# Mutations in a minibinder designed against a DUF551 domain-containing protein

The target is a DUF551 domain-containing protein from Enterobacteriaceae.

Target sequence: NPGRFTQPVPVTPDGWISCSERMPDDTKMLLAFSQGQIVAAYWNWVMSPIDYKKYRAFTYLSGNILDDVTHWMPLPEPPQEVNRG

Starting binder sequence: GIPVSVTVDKDGNPVLRFTDKNGKEVTVNLKDLKDVDISVEQKSDGTVILRITVDKDVDEDAVMDVIVEAFKKAFKALGEPLPPIRVFFFRQ

Modelled complex:
Amino acid sequence: NPGRFTQPVPVTPDGWISCSERMPDDTKMLLAFSQGQIVAAYWNWVMSPIDYKKYRAFTYLSGNILDDVTHWMPLPEPPQEVNRG
Amino acid sequence: GIPVSVTVDKDGNPVLRFTDKNGKEVTVNLKDLKDVDISVEQKSDGTVILRITVDKDVDEDAVMDVIVEAFKKAFKALGEPLPPIRVFFFRQ
């Protein structure tokens, strides 16, 4: 496949997902990276009173809008102590 | 935030009662949203936060339509501006 150029890939540590590539697909708690900080957050449904439309946004646990999220990752599965299998 | 009163009407629909940012008493009937576990709070700026536990098969998009329409109806009837709404869904 000659002639295919690859652009430099941003360095994203394992587990982090760029918002430019893919947004979350559920409303479970997640880790968001915003302005150099890791923040516990949700990808919530919101309704803006300006246009009365429903859409999705990152929010803090309080429900306040969390701006400028560039990356996110799901939380790990909780540890399991049941059946050894 | 300040807890919003949530009761259930005779048909099983959640009914929210609170005072909006302008001091007006508001009643929002979440018609067709029966048998959900819901808690509601209001922030000082009037923003309404709903925390709803749903079964794993529930369509959140459809639930949002019910919520938006119920709020629009209640606030239009009062002539009051609609507050921002933010909804957390938790699955069983």

Every structure and binding outcome described here comes from computation rather than experiment.

## Contacts with target Ser62, Met47 and Tyr52

The first variant applies Glu41→Tyr/Lys43→Glu to strand 4 of the starting binder, which is the initial template. Glu41 only grazes target Ser62, while Lys43 hydrogen-bonds to that residue's backbone. The variant is predicted to leave the binder far less able to bind the target. No reliable placement emerges, so the new contacts are unknown. One possible cause is that glutamate cannot replace lysine as a hydrogen-bond donor.

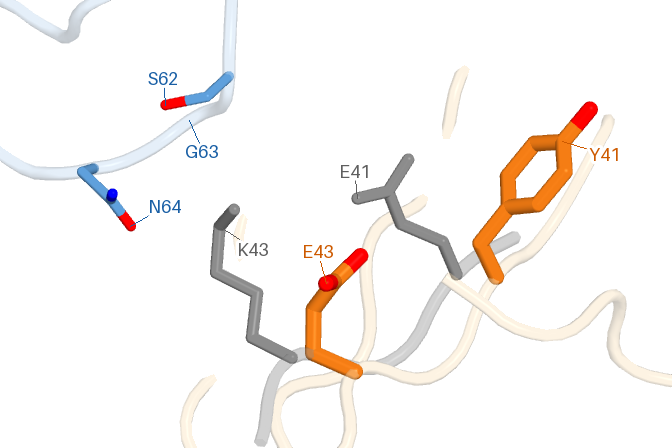
Glu41→Tyr/Lys43→Glu near target Ser62, Gly63 and Asn64, with old side chains in gray, new ones in orange and target residues in blue. Throughout, dashed lines are the polar contacts of just the one model drawn; the description keeps to bonds found in a majority of the models.

Met64→Ile/Leu82→Ile changes a helix 1 residue lying against target Trp45 and Lys54, and a loop residue touching target Met47 and Tyr52. With these mutations, the binder is expected to bind less strongly. Ile64 keeps both partners, but Ile82 loses Tyr52, and binder Ile49 parts from target Gly63. Isoleucine branches closer to the backbone than leucine, which may limit its reach from the loop.

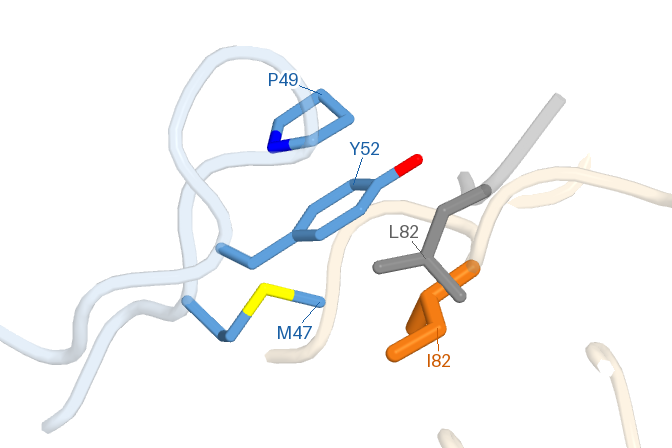
Leu82→Ile beside target Met47, Pro49 and Tyr52.

Phe75→Lys/Ile85→Leu alters a helix 1 residue with no persistent target contact, and a strand 6 residue that meets target Met47 through both backbone hydrogen bonding and side-chain packing. For this variant, the predicted affinity improves, and it becomes the template. Leu85 retains both interactions, Lys75 rests against target Tyr52, and binder Phe71 now reaches Met47. Binder Leu82 exchanges its packing for a backbone hydrogen bond to Tyr52, while binder Arg51 loses its bond to target Leu61. A better fit around Met47 and Tyr52 may explain the gain, though neither mutation can be credited alone.

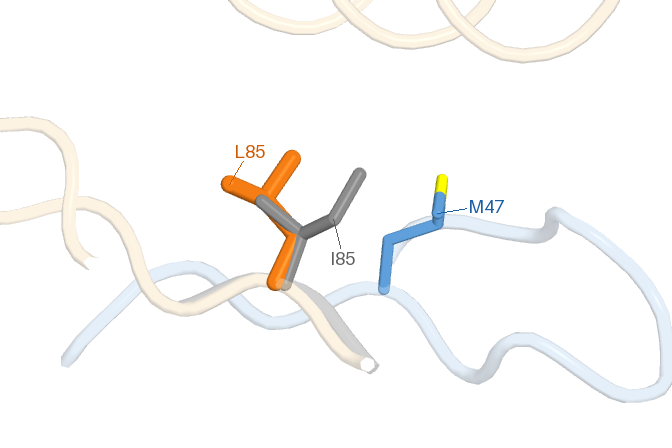
Ile85→Leu beside target Met47.

Phe71→Asp/Leu82→Ala replaces the helix 1 ring that touches target Met47 and the loop residue whose backbone bonds to target Tyr52. According to the prediction, this variant binds far worse than the template. Asp71 still meets Met47, but Ala82 only brushes target Pro49 and Tyr52, and binder Leu85 loses its backbone pairing with Met47. A charge beside the nonpolar methionine is probably costly, and the smaller loop residue may add to the loss.

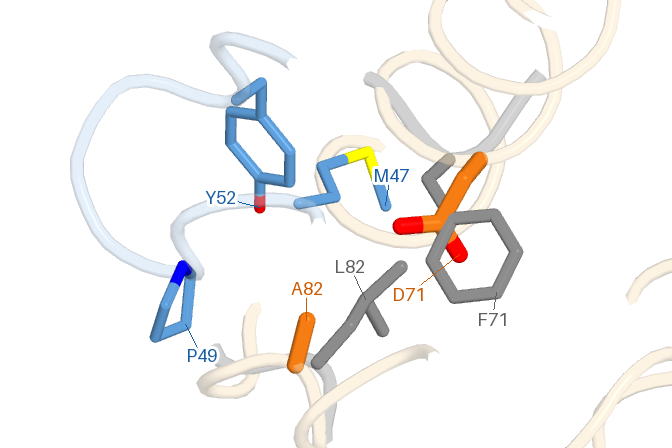
Phe71→Asp/Leu82→Ala with target Met47, Pro49 and Tyr52.

Phe71→Leu/Leu85→Gly exchanges side chains that approach target Met47 from helix 1 and strand 6. Relative to the template, the pair greatly weakens the modelled association. Leu71 still touches Met47, but Gly85 keeps only the backbone bond, and binder Val68 also loses contact with Met47. Glycine likely leaves a gap around the methionine and makes the strand more flexible.

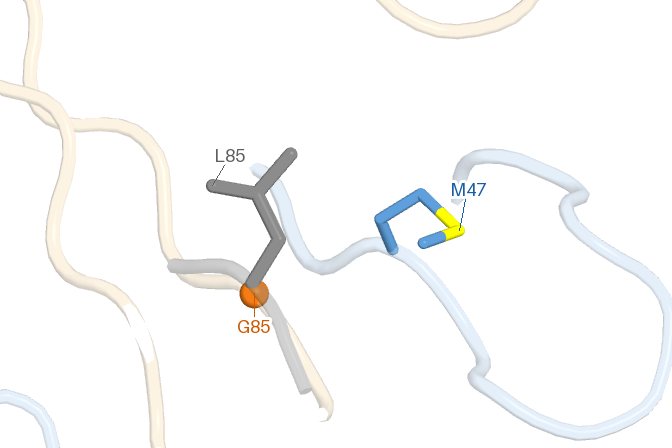
Leu85→Gly next to target Met47.

Lys43→Ile/Pro81→Leu changes the strand 4 lysine bonded to the backbone of target Ser62 and a loop proline at the fringe of target Tyr52. These mutations are predicted to strongly disfavor binding. Ile43 only skims target Ser62 and Asn64, and Leu81 has no lasting contact. The binder loop also loses its bond to Tyr52 and its packing against target Pro49. Both the missing lysine donor and a less constrained loop could contribute.

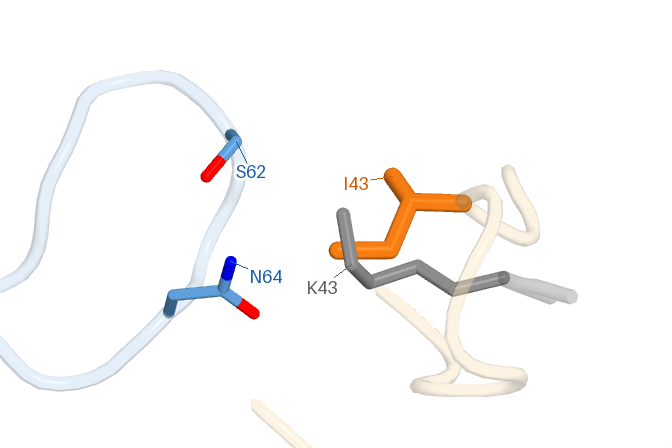
Lys43→Ile near target Ser62 and Asn64.

## Binder strand 6 and the loop before it

In Lys72→Gly/Arg86→Pro, the original helix 1 lysine lies against target Tyr52. The strand 6 arginine contacts target Val46, Gly63 and Ile65 and bonds to the Gly63 backbone. The variant is expected to be much less able to bind the target. Gly72 makes no persistent contact, and Pro86 scarcely reaches Val46. Beyond these losses, glycine tends to destabilize helices and proline to disrupt strands, so the fold may suffer too.

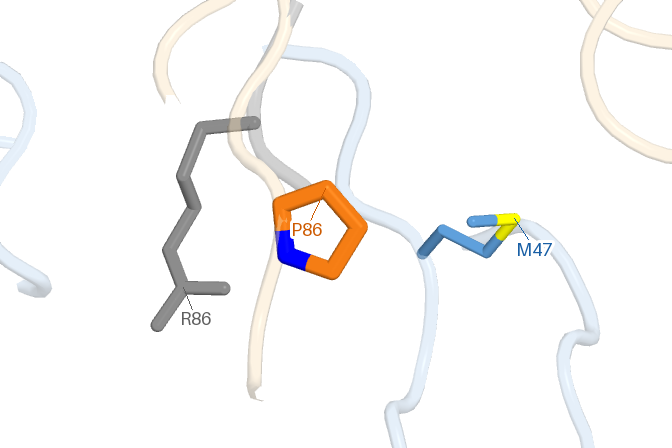
Arg86→Pro near target Met47, with the old binder superimposed on the new pose.

Val54→Ile/Leu82→Met involves a strand 5 residue without a stable target contact and the loop residue that bonds through its backbone to target Tyr52. So mutated, the binder is predicted to bind more strongly, and both mutations enter the template. Met82 keeps the bond and adds packing against Tyr52, plausibly because its flexible, unbranched side chain can settle along the ring. Ile54 still has no target partner, although it could help from within the binder.

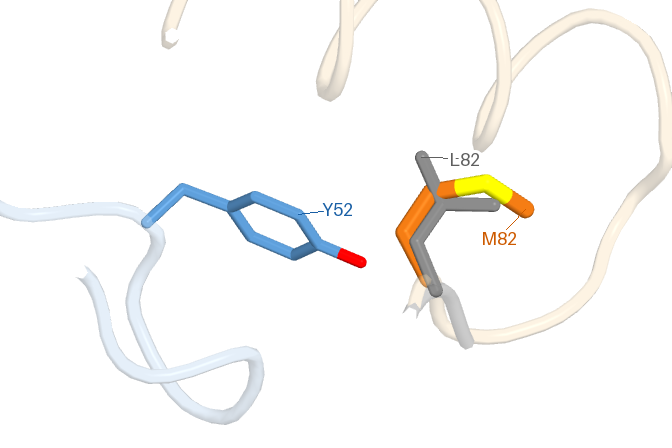
Leu82→Met beside target Tyr52.

Pro83→Asp/Leu85→Tyr replaces a loop proline that lightly touches target Met47 and Pro49, together with the leucine paired with Met47. The computed affinity declines sharply. Tyr85 keeps the backbone bond and packing, Asp83 grazes Pro49, and binder Met64 loses a contact with target Val46. These small shifts do not explain so large a decline. Tyrosine may be too bulky here, or the loop may depend on proline's rigidity.

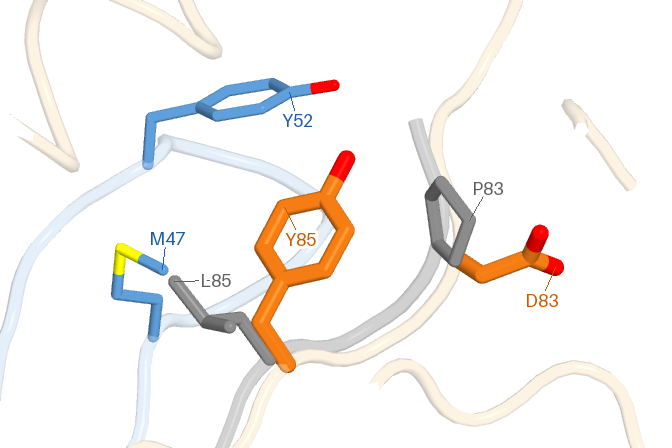
Pro83→Asp/Leu85→Tyr with target Met47 and Tyr52.

Lys43→Asn/Met82→Trp alters the hydrogen-bond donor to target Ser62 and the loop methionine on target Tyr52. The prediction has this variant binding far worse than the template. Asn43 makes only marginal contact with target Ser62 and Asn64. Trp82 lies against target Met47 and Tyr52 but lacks the backbone bond. Asparagine is probably too short to stand in for lysine, and the large indole may displace the loop.

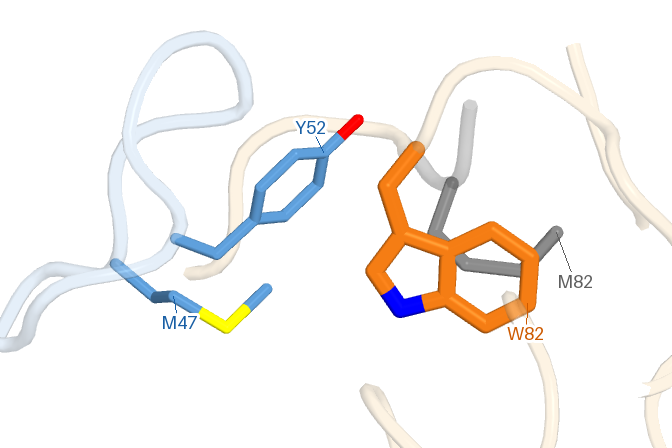
Met82→Trp beside target Met47 and Tyr52.

Met82→Leu/Phe89→Ile returns leucine to the loop position facing target Tyr52 and replaces a strand 6 ring that contacts target Thr27 and Trp45. Compared with the template, the modelled association weakens. Leu82 retains only its backbone bond. Ile89 still touches Thr27 but loses Trp45, as well as the backbone hydrogen bond that Phe89 makes to Thr27. Binder Glu60 also sits close to the like-charged target Asp26. Reduced packing on both target rings is a likely cause.

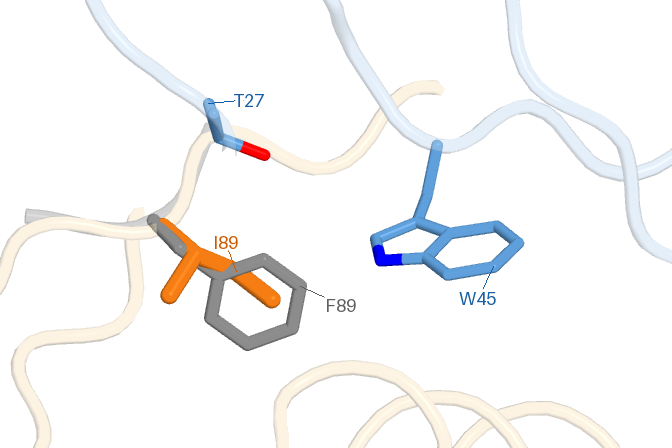
Phe89→Ile with target Thr27 and Trp45.

## Binder helix 1 alongside strand 6

Val68→Met/Pro84→Val changes a helix residue touching target Met47 and a loop residue touching target Pro49. The pair has a roughly neutral influence on predicted binding, and the template is retained. Both contacts persist, and Met68 extends to target Lys53 and Lys54. Binder Arg51 regains its bond to target Leu61, whereas binder Glu60 loses its bond to target Trp45. The gains and losses may cancel.

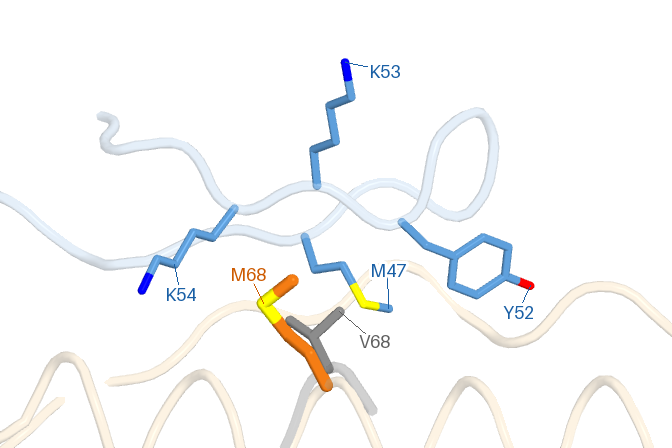
Val68→Met among target Met47, Tyr52, Lys53 and Lys54.

Glu60→Asp/Leu85→Ile shortens a helix 1 residue that touches and hydrogen-bonds to target Trp45, and puts isoleucine back against target Met47. This variant is predicted to leave the binder far less able to bind. Asp60 keeps the hydrogen bond and forms a salt bridge with target Arg56, and Ile85 keeps the Met47 interactions. However, binder Met82 and Phe89 lose their backbone bonds to target Tyr52 and Thr27, respectively. This suggests a shift in how strand 6 is seated, which the salt bridge does not offset.

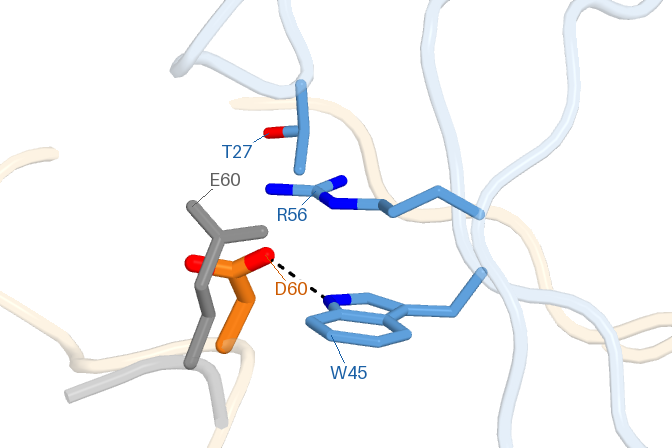
Glu60→Asp near target Thr27, Trp45 and Arg56.

Leu85→Ile/Arg86→Gln combines the same change at target Met47 with replacement of the arginine that spans target Val46, Gly63 and Ile65. With this pair, the binder is expected to bind much less strongly. Gln86 touches Gly63 and preserves the bond to its backbone but loses Val46 and Ile65. Binder Phe89 again loses its bond to target Thr27. Ile85 is shared with the preceding variant and so falls under suspicion, although its own contacts are intact and it is not tested alone.

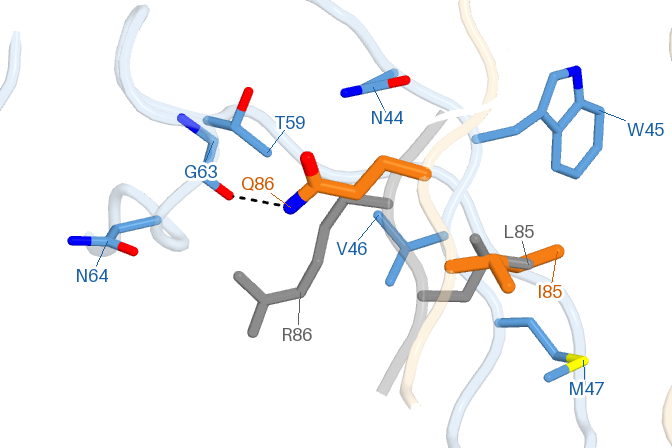
Leu85→Ile/Arg86→Gln with target Asn44, Trp45, Val46, Met47 and Gly63.

Lys72→Phe/Phe88→Thr replaces the helix lysine on target Tyr52 and a strand 6 ring nestled among target Tyr42, Asn44, Leu61 and Gly63. For this variant, the predicted affinity declines. Phe72 maintains the Tyr52 contact. Thr88 touches Tyr42 and hydrogen-bonds to Asn44 but no longer reaches Leu61 or Gly63. The new polar bond probably cannot make up for the surface that the ring covers.

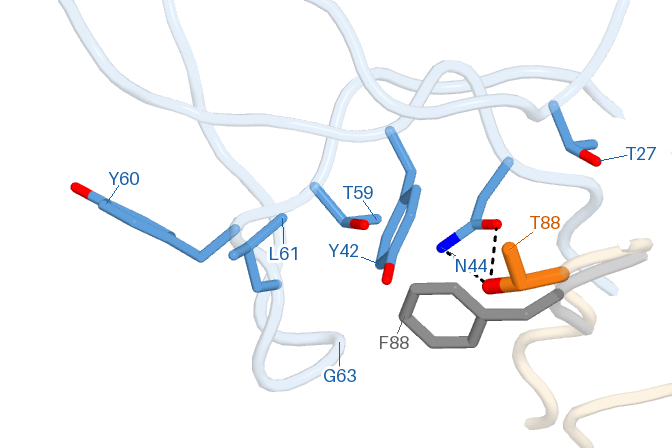
Phe88→Thr among target Tyr42, Asn44, Leu61, Gly63 and neighboring residues.

Val58→Ile/Glu60→Asp changes a loop residue with no regular target contact and the helix glutamate on target Trp45. According to the prediction, this variant binds better than the template, which it replaces. Asp60 bonds to Trp45 and rests against target Thr27, while Ile58 gains no target partner and could act only indirectly. Their contributions cannot be separated, but aspartate is evidently compatible with position 60. That points further toward Ile85 as the liability in Glu60→Asp/Leu85→Ile.

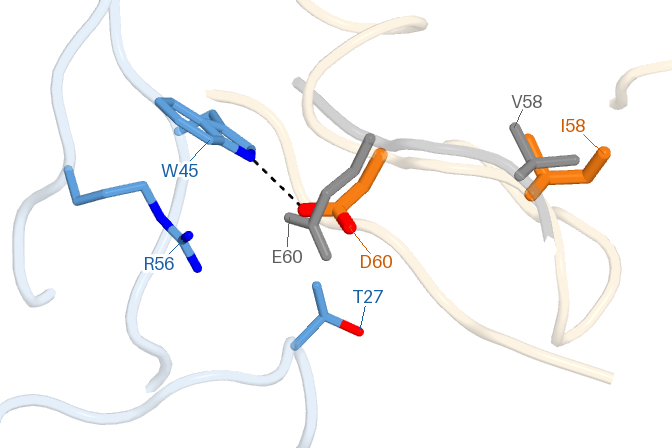
Val58→Ile/Glu60→Asp near target Thr27, Trp45 and Arg56.

Arg51→Phe/Leu85→Phe alters a strand 5 arginine that only brushes target Leu61 and Ser62, and the leucine on target Met47. Relative to the template, the computed association is greatly weakened. Phe51 has no sustained contact, while Phe85 keeps both Met47 interactions. Binder Phe89 loses its bond to target Thr27. Binder Asp60 also leaves Thr27, pairing with target Arg56 but approaching the like-charged target Asp26. As with tyrosine, a ring at position 85 may crowd the site and shift the binder.

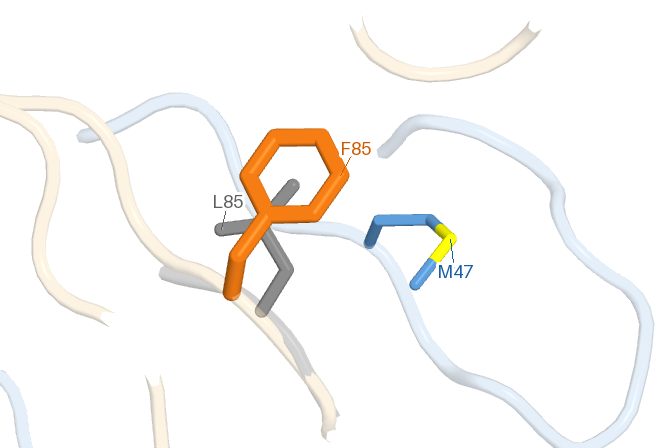
Leu85→Phe beside target Met47.

Pro84→Glu/Arg86→Phe replaces the loop proline on target Pro49 and the arginine that touches target Val46 and Ile65 and bonds to target Gly63. These mutations are predicted to disfavor binding. Glu84 contacts Val46 and Pro49, and Phe86 spreads across target Val46, Thr59, Gly63, Asn64 and Ile65. The hydrogen bond to Gly63 disappears, as does the contact of binder Ile49 with that residue. Broader packing apparently does not compensate for removing the arginine, the proline or both.

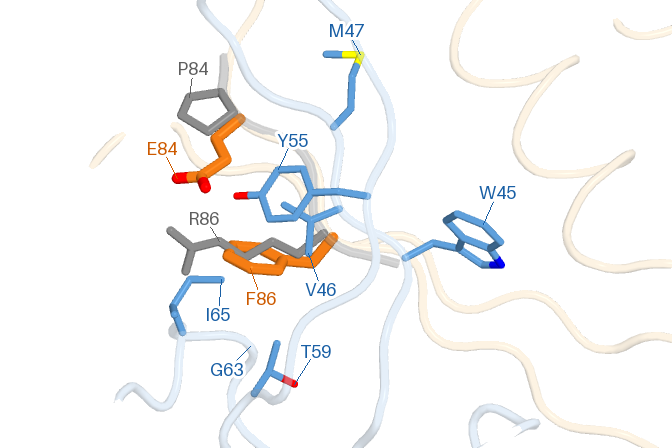
Pro84→Glu/Arg86→Phe with target Val46, Thr59, Gly63, Ile65 and nearby residues.

## The interface as a whole

The best design carries Val54→Ile/Val58→Ile/Glu60→Asp/Phe75→Lys/Leu82→Met/Ile85→Leu. It is predicted to bind far better than the starting binder, and its interface is modelled with confidence.

Final binder sequence: GIPVSVTVDKDGNPVLRFTDKNGKEVTVNLKDLKDVDISVEQKSDGTVILRITIDKDIDDDAVMDVIVEAFKKAKKALGEPMPPLRVFFFRQ

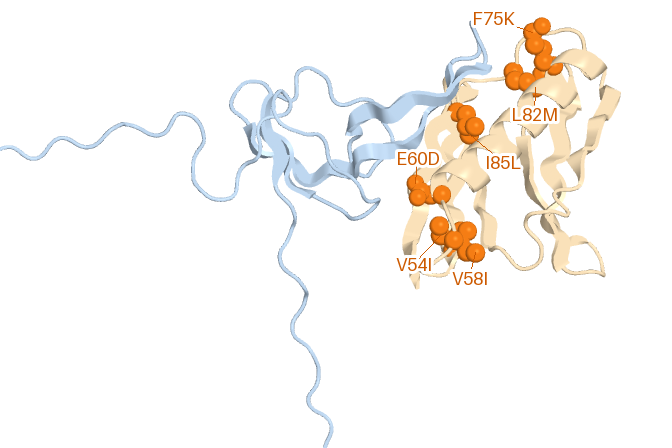
The final complex, with the target in pale blue, the binder in pale orange and side chains that differ from the start as orange spheres.

The predictions favor a binder strand whose backbone pairs with target Met47 and Trp45 through positions 85 and 87. Target Met47 is best surrounded by nonpolar side chains, here binder Val68, Phe71 and Leu85. Shape appears to matter most at position 85, where designs with isoleucine, glycine or an aromatic ring all fare worse than those they are compared with that carry leucine. Further along the strand, the favored residues are Arg86, which combines packing with a bond to target Gly63, and phenylalanines at 88 and 89, which cover target Tyr42 and Trp45.

Around this core, the predictions favor a long hydrogen-bond donor, Lys43, for the backbone of target Ser62. They also favor a flexible Met82 that joins binder Lys72 and Lys75 around target Tyr52. On helix 1, the best design has Asp60 bonded to target Trp45, Met64 packed beside it, and the unvaried Asp61 and Asp65 in salt bridges with target Lys54.

Because the mutations come in pairs, these single-position preferences remain inferences. With that limit, the predictions argue against a charge beside target Met47, glycine or proline in the pairing strand, smaller side chains at binder positions 88 and 89, and extra packing gained at the expense of hydrogen bonds involving the backbone.